The starting design was a 113-residue nanobody (VHH) modelled against a largely helical, nonpolar patch on an acyl carrier protein from Actinomycetes.

Target sequence: MPVADRLHSVFVTALELVPDDDVEHLQHRDHPRWDSLGHLALVVAIEDEFEVELTSDQLIGISSFAAALSTLRELGVRD

Starting nanobody sequence: EVQLVESGGGVVQPGGSLRLSCVASRITYPLKLMAWYRQTPGNQRDWLATIISNGYAAYADSVKGRFTVSRDNAKNTVYLQMNSLRPEDTALYYCRDMLYDYWGQGTLVTVSS

A model of the two together, with the target as the first chain:
Amino acid sequence: MPVADRLHSVFVTALELVPDDDVEHLQHRDHPRWDSLGHLALVVAIEDEFEVELTSDQLIGISSFAAALSTLRELGVRD
Amino acid sequence: EVQLVESGGGVVQPGGSLRLSCVASRITYPLKLMAWYRQTPGNQRDWLATIISNGYAAYADSVKGRFTVSRDNAKNTVYLQMNSLRPEDTALYYCRDMLYDYWGQGTLVTVSS
């Protein structure tokens, strides 16, 4: 299963998103569910799904779906 | 079964400080996503702070700058340092494992003159 598809599912579940939410255009602090609490829930869910450990700099840098995907690619997560 | 036990609540004057502890026992997994909540009678539990395994933390605006969450992984313990306490901080304070949805029994904090 493509990394992007797995990551999309993680965003939906961890942030409790509804079908109308556009995951690829979400921004940290712009969406009501992606606040400080939602961010930490999202980071832990990403670490669990992809079996990675994010540094504090990496978790701060995950401000969008594209940033999260890029971070996973840098960690060596492949399709 | 994981058990979370809060302690450190008590009576304190406005402007005072308290440190709450949450000890997790019977742990078979790392504590990954731990939080503090509080509840006043007739209201829902309010989120205050969350801390993840590497120590990174987030806070509700109502307590930012006054409360600090921290952890001691060797003791399976999470702390809430509460400074500059106000009468509106009077509540039952709960520890929660947000990943598995376990709650402690709560510890009462009363802030009054």

Residues were numbered sequentially along each chain, not by an antibody scheme. In CDR1, K32 formed a salt bridge with target D48, and L33 lay against target L40, A41 and V44. In CDR2, T50, I52, Y56 and A58 gathered around target L40, while framework W47 and CDR3 M98 met target L37.

All structures and binding effects were predicted by computation, and none was measured experimentally. Each variant carried substitutions in the nanobody and was compared with the reference, the best design up to that point.

The first variant combined L33Y and M98L, replacing the leucine on target L40, A41 and V44 and the methionine on target L37. It was far less likely to bind, by the model. No reliable pose emerged, so the loss could not be traced to a contact or to either substitution.

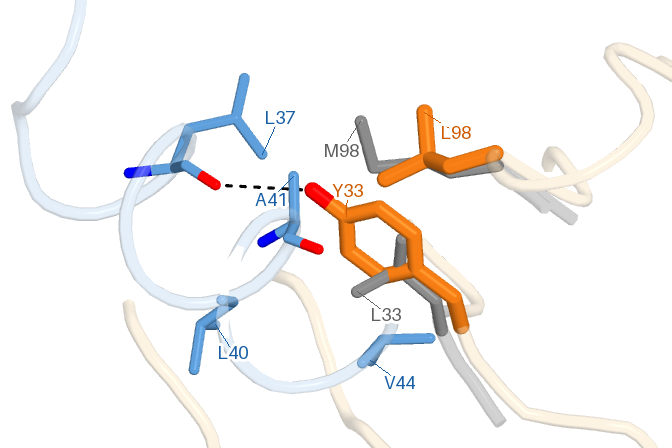
L33Y and M98L beside target L37, L40, A41 and V44, with old side chains in gray, new ones in orange and target residues in blue. Only one of the repeated predictions is pictured each time, with dashes for its possible hydrogen bonds; the text counts only contacts that most of the models share.

L33F changed only the leucine facing target L40, A41 and V44. Predicted binding was about the same, and the starting design remained the reference. Phenylalanine kept those partners, and binder N54 gained a hydrogen bond to the backbone of target L54. The site apparently accepted a nonpolar ring without benefiting from it.

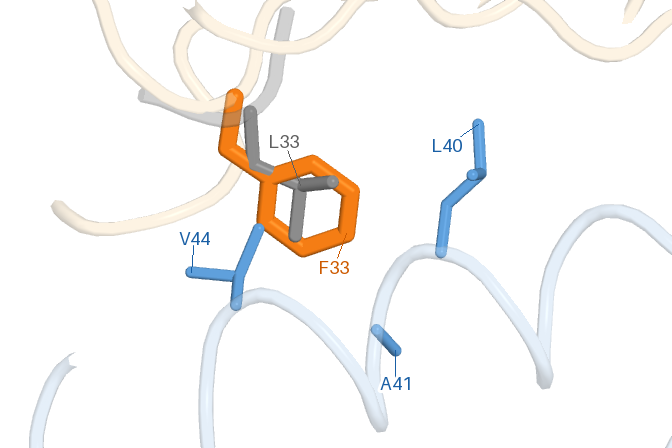
L33F with target L40, A41 and V44.

A58I enlarged a CDR2 alanine that rested on target S36 and L40. The modelled interaction was essentially unchanged, and the substitution was not kept. Isoleucine additionally reached target L37, and the hydrogen bond from binder N54 to the target L54 backbone appeared again, but these extra contacts seemed to add little.

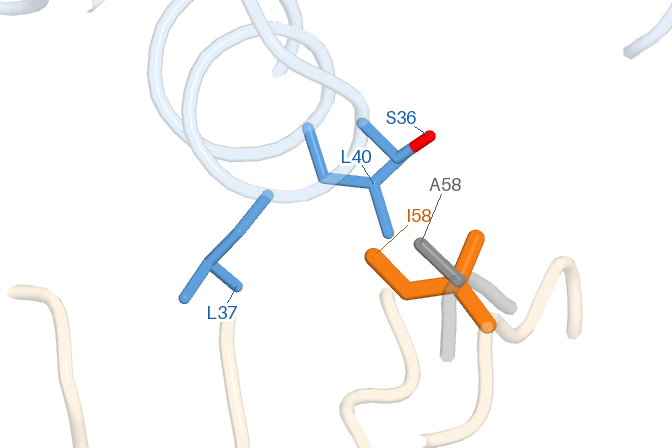
A58I with target S36, L37 and L40.

M98Y put an aromatic ring in place of the CDR3 methionine on target L37. The result was a large predicted gain, and this variant became the reference. Tyrosine contacted both L37 and A41 of the target, while binder W47 gained target S36 and binder L33 lost target V44. A side chain with a polar tip may have suited this part of the helix better, or helped the nanobody settle differently; the contacts alone did not identify the cause.

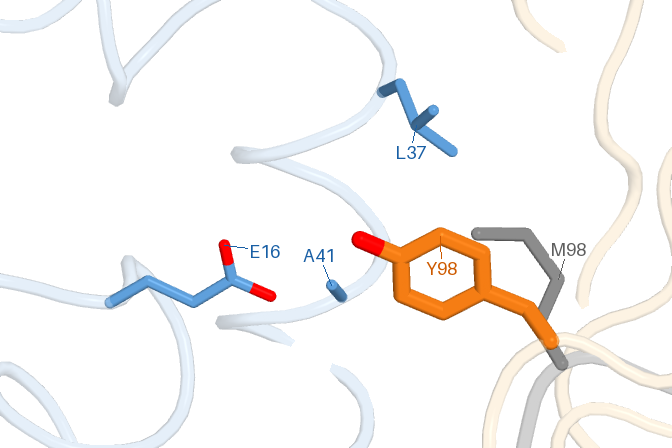
M98Y with target E16, L37 and A41.

S53R and L99I were made together, at a CDR2 serine with no consistent target contact and a CDR3 leucine that only grazed target V44 and D48. The pair was predicted to bind better, and both were carried forward. Binder I99 now packed against target V44, whereas R53 merely brushed target E53. Closer nonpolar packing and charge attraction were both plausible contributors, but neither substitution was tested alone.

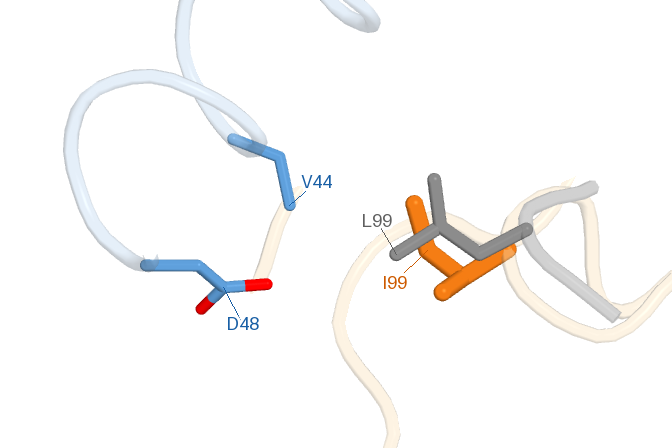
L99I with target V44 and D48.

T50A shortened a CDR2 threonine that sat against target L37 and L40. The modelled interaction got stronger, and A50 joined the reference. The alanine made only marginal contact with either leucine, so added packing did not explain the gain. Removing a hydroxyl from nonpolar surroundings, or relieving crowding, may have helped.

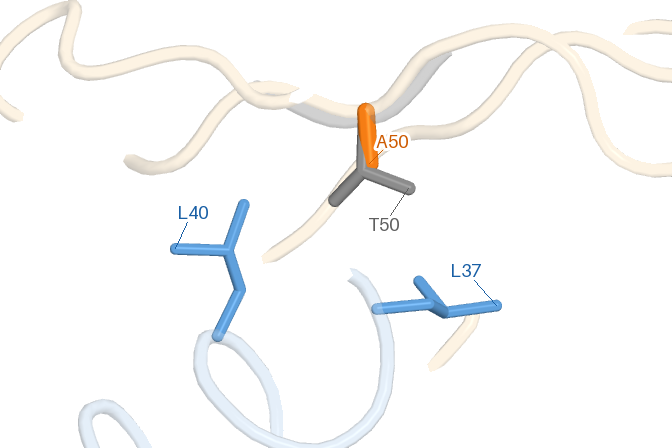
T50A with target L37 and L40.

Y56F removed the hydroxyl from the CDR2 tyrosine that spanned target L40, L59 and I60. Predicted binding hardly moved, and tyrosine was retained. Phenylalanine preserved those contacts and added target S56, suggesting that the ring mattered more than its hydroxyl.

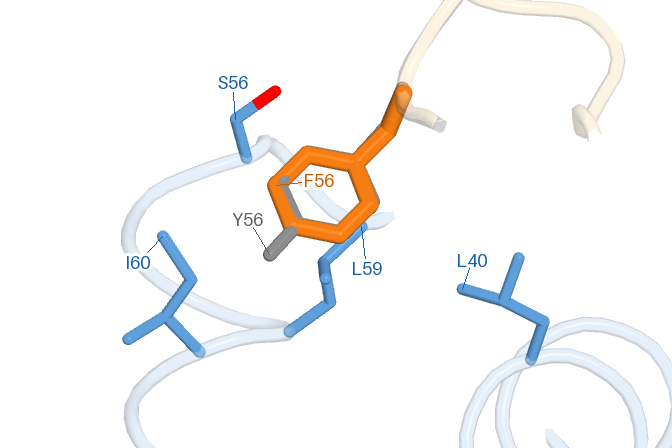
Y56F with target L40, S56, L59 and I60.

The next variant paired R53L with A58L. In the reference, the arginine had no stable target partner, and the alanine touched target S36 and L40. Predicted binding was weaker, and neither substitution was kept. Binder L53 found no steady contact and L58 had the same partners as alanine, so the contacts left the loss unexplained. Either the lost charge or the added bulk could have been responsible.

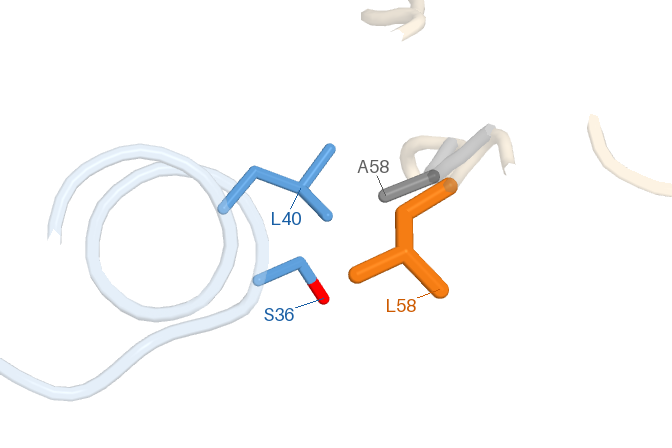
A58L with target S36 and L40.

L33W and N54A replaced the leucine on target L40 and A41 and a CDR2 asparagine that skimmed target L54, T55, S56 and L59. A large predicted loss followed. W33 also reached target V44, the A54 backbone hydrogen-bonded to target S56, and binder Y56 gained target H39. However, binder K32 lost its packing against target V44 and D48, and binder W47 lost target S36. The bulky indole may have displaced its neighbours, although its effect was not separated from that of N54A.

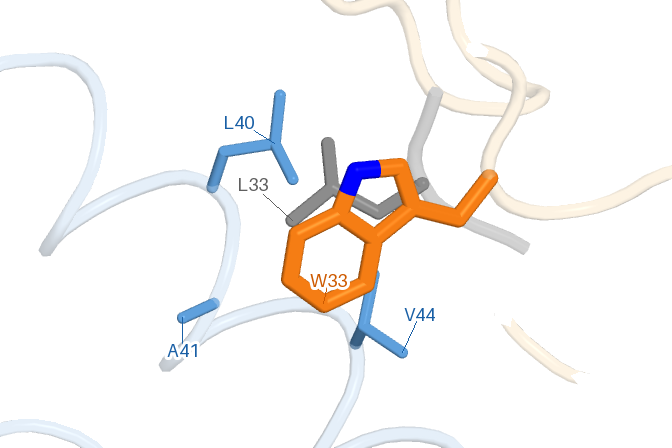
L33W with target L40, A41 and V44.

Y98Q exchanged the tyrosine on target L37 and A41 for glutamine. By the model, this variant was about as likely to bind as the reference, which kept Y98. Glutamine contacted only target L37. Neither the ring nor its contact with target A41 therefore seemed essential in this background, and the useful feature may have been the polar end that glutamine and tyrosine share.

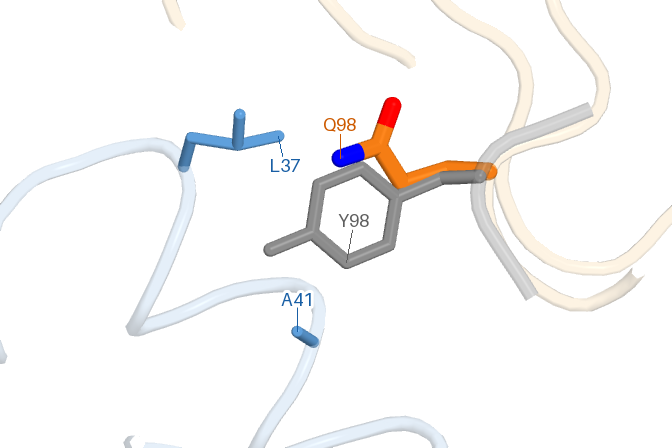
Y98Q with target L37 and A41.

L33R introduced a charged side chain where leucine lay on target L40 and A41. The variant was predicted to bind far worse and could not be placed on the target with confidence. A likely reason was the cost of stripping water from a long, charged side chain to fit it against a nonpolar helix face.

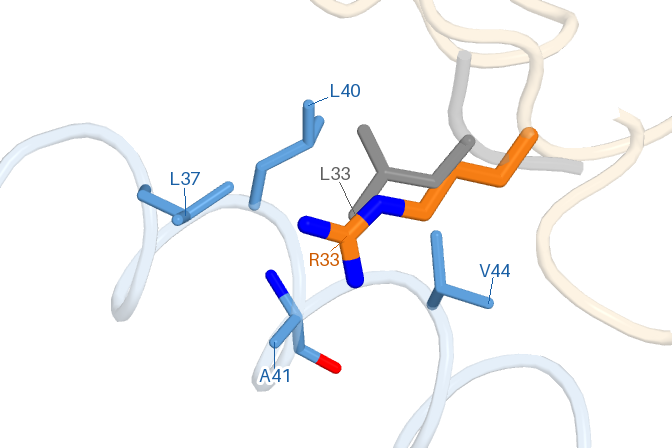
L33R with target L37, L40, A41 and V44.

N54Y and Y56S together moved a tyrosine within CDR2. The original asparagine lightly touched target L54, T55, S56 and L59, and the original tyrosine covered target L40, L59 and I60. The modelled interaction got much weaker. Binder Y54 packed against target E53 and hydrogen-bonded to it, but binder S56 scarcely reached target L40, S56 and L59. The new contact probably could not replace the lost ring packing, though the two substitutions were not tested separately.

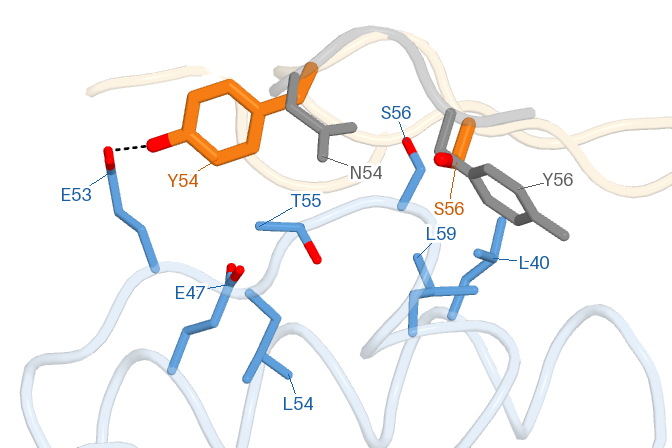
Y56S and N54Y with target L40, E47, E53, L54, T55, S56 and L59.

A58V placed a small branched side chain at the alanine next to target S36 and L40. There was no clear predicted gain or loss, and alanine stayed. Valine kept both partners while binder W47 lost target S36, suggesting that modest extra bulk was tolerated but offered no advantage.

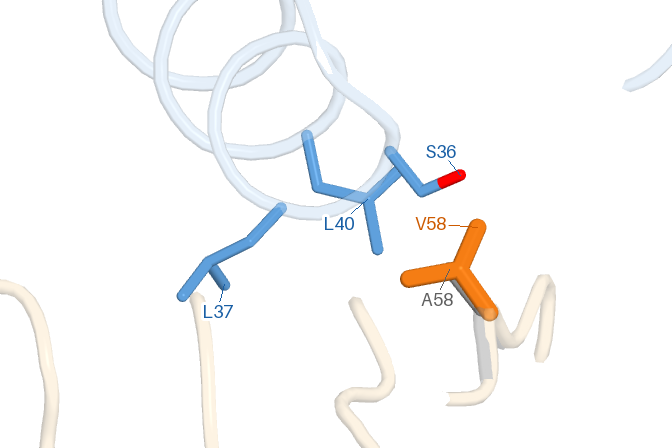
A58V with target S36, L37 and L40.

Y56K substituted lysine for the ring lying across target L40, L59 and I60. This made the nanobody less likely to bind, by the model. Lysine retained only target L59, and binder W47 lost target S36. A flexible, charged chain appeared to cover this nonpolar surface less well than a flat ring.

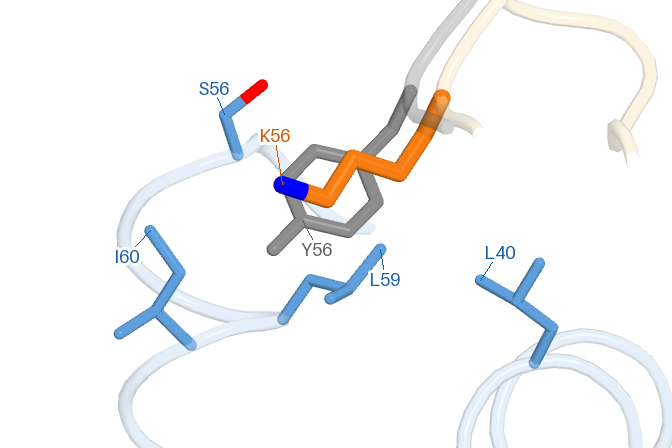
Y56K with target L40, S56, L59 and I60.

A58L was then made alone, at the alanine contacting target S36 and L40. It was predicted to bind worse, so it could have accounted for the earlier loss with R53L. Leucine touched the same residues, and the contacts gave no explanation. Because valine and, in the starting background, isoleucine had been tolerated, shape was a likelier cause than size: leucine branches farther from the backbone.

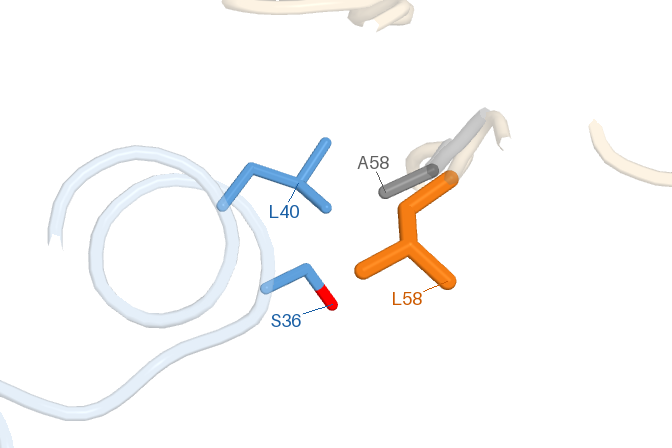
A58L with target S36 and L40.

I52L and Y56F altered the CDR2 isoleucine on target L40 and V44 and the tyrosine on target L40, L59 and I60. The modelled interaction held roughly steady, and neither was adopted. Binder L52 kept target L40 but not V44, while F56 kept all of the tyrosine's partners. Similar nonpolar side chains seemed to serve about equally well here.

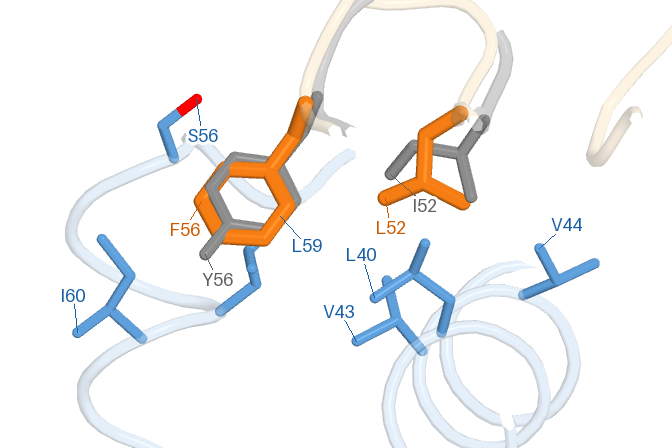
Y56F and I52L with target L40, V43, V44, S56, L59 and I60.

I51T put a smaller, polar residue at a CDR2 position that only grazed target L40. Predicted binding was comparable, and the reference was unchanged. Threonine remained just as marginal, and binder W47 lost target S36. Position 51 probably contributed little directly to the interface.

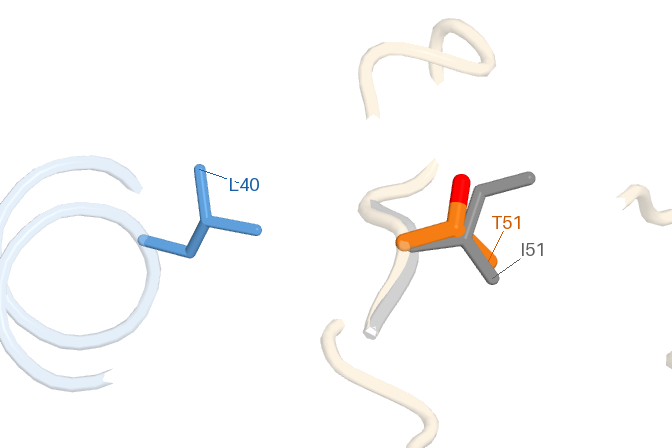
I51T with target L40.

A50F and Y98K replaced the alanine loosely adjoining target L37 and L40 and the tyrosine on target L37 and A41. Predicted binding was far weaker, with no dependable pose. Phenylalanine may have crowded a site where shortening had helped, and lysine may have brought charge too near nonpolar residues, but their contributions could not be distinguished.

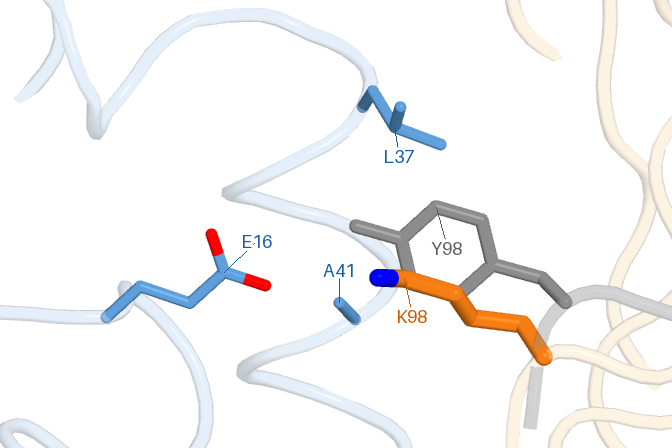
Y98K with target E16, L37 and A41.

Y56W enlarged the aromatic side chain on target L40, L59 and I60. The outcome was a predicted loss. Tryptophan contacted target S56, L59 and I60 but no longer L40, and binder W47 lost target S36. As with lysine and serine at this position, the loss coincided with reduced contact to target L40, suggesting that a six-membered ring best bridged the two helices.

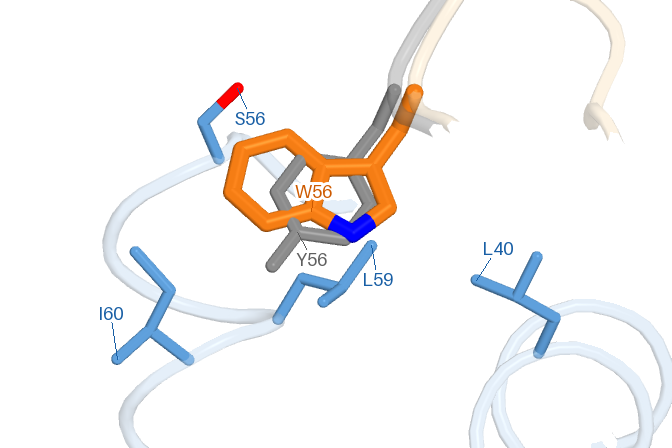
Y56W with target L40, S56, L59 and I60.

The best design overall carried T50A, S53R, M98Y and L99I. It was predicted to bind far better than the starting nanobody, and its interface was modelled with confidence.

Final nanobody sequence: EVQLVESGGGVVQPGGSLRLSCVASRITYPLKLMAWYRQTPGNQRDWLAAIIRNGYAAYADSVKGRFTVSRDNAKNTVYLQMNSLRPEDTALYYCRDYIYDYWGQGTLVTVSS

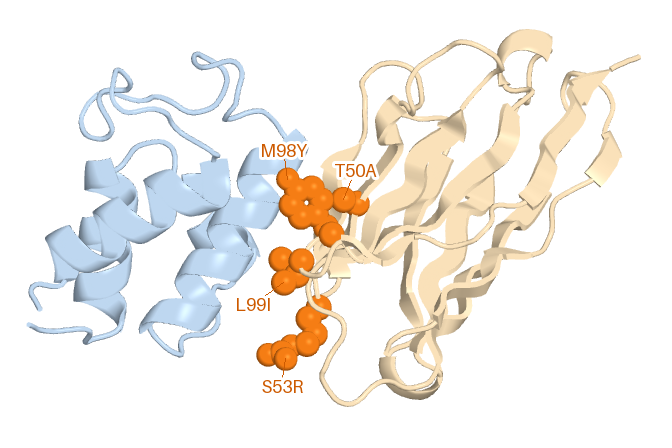
The final complex, with the target in pale blue, the binder in pale orange and the side chains that differ from the start as orange spheres.

Taken together, the predictions favored a binder that covered target L37, L40, A41 and V44 with closely fitting, mostly nonpolar side chains and extended to target L59 and I60. On the binder, this meant leucine or phenylalanine at 33, isoleucine or leucine at 52, and tyrosine or phenylalanine at 56. Position 98 did much better with tyrosine than with methionine, although glutamine later matched tyrosine. Alanine was preferred to threonine at 50 and was sufficient at 58, while I99 and R53 were supported only as a pair. Binder K32 supplied the salt bridge to target D48, and binder W47 rested on target S36 and L37, but neither was varied.

The predictions disfavored positive charge at binder positions 33 and 56, tryptophan at 56 and leucine at 58. Tyrosine or tryptophan at 33, serine at 56, phenylalanine at 50 and lysine at 98 also warranted caution, although each appeared only in a double substitution. Extra contacts alone often brought no predicted gain, and the model appeared to favor side chains whose shape and polarity matched the helical surface around target L40.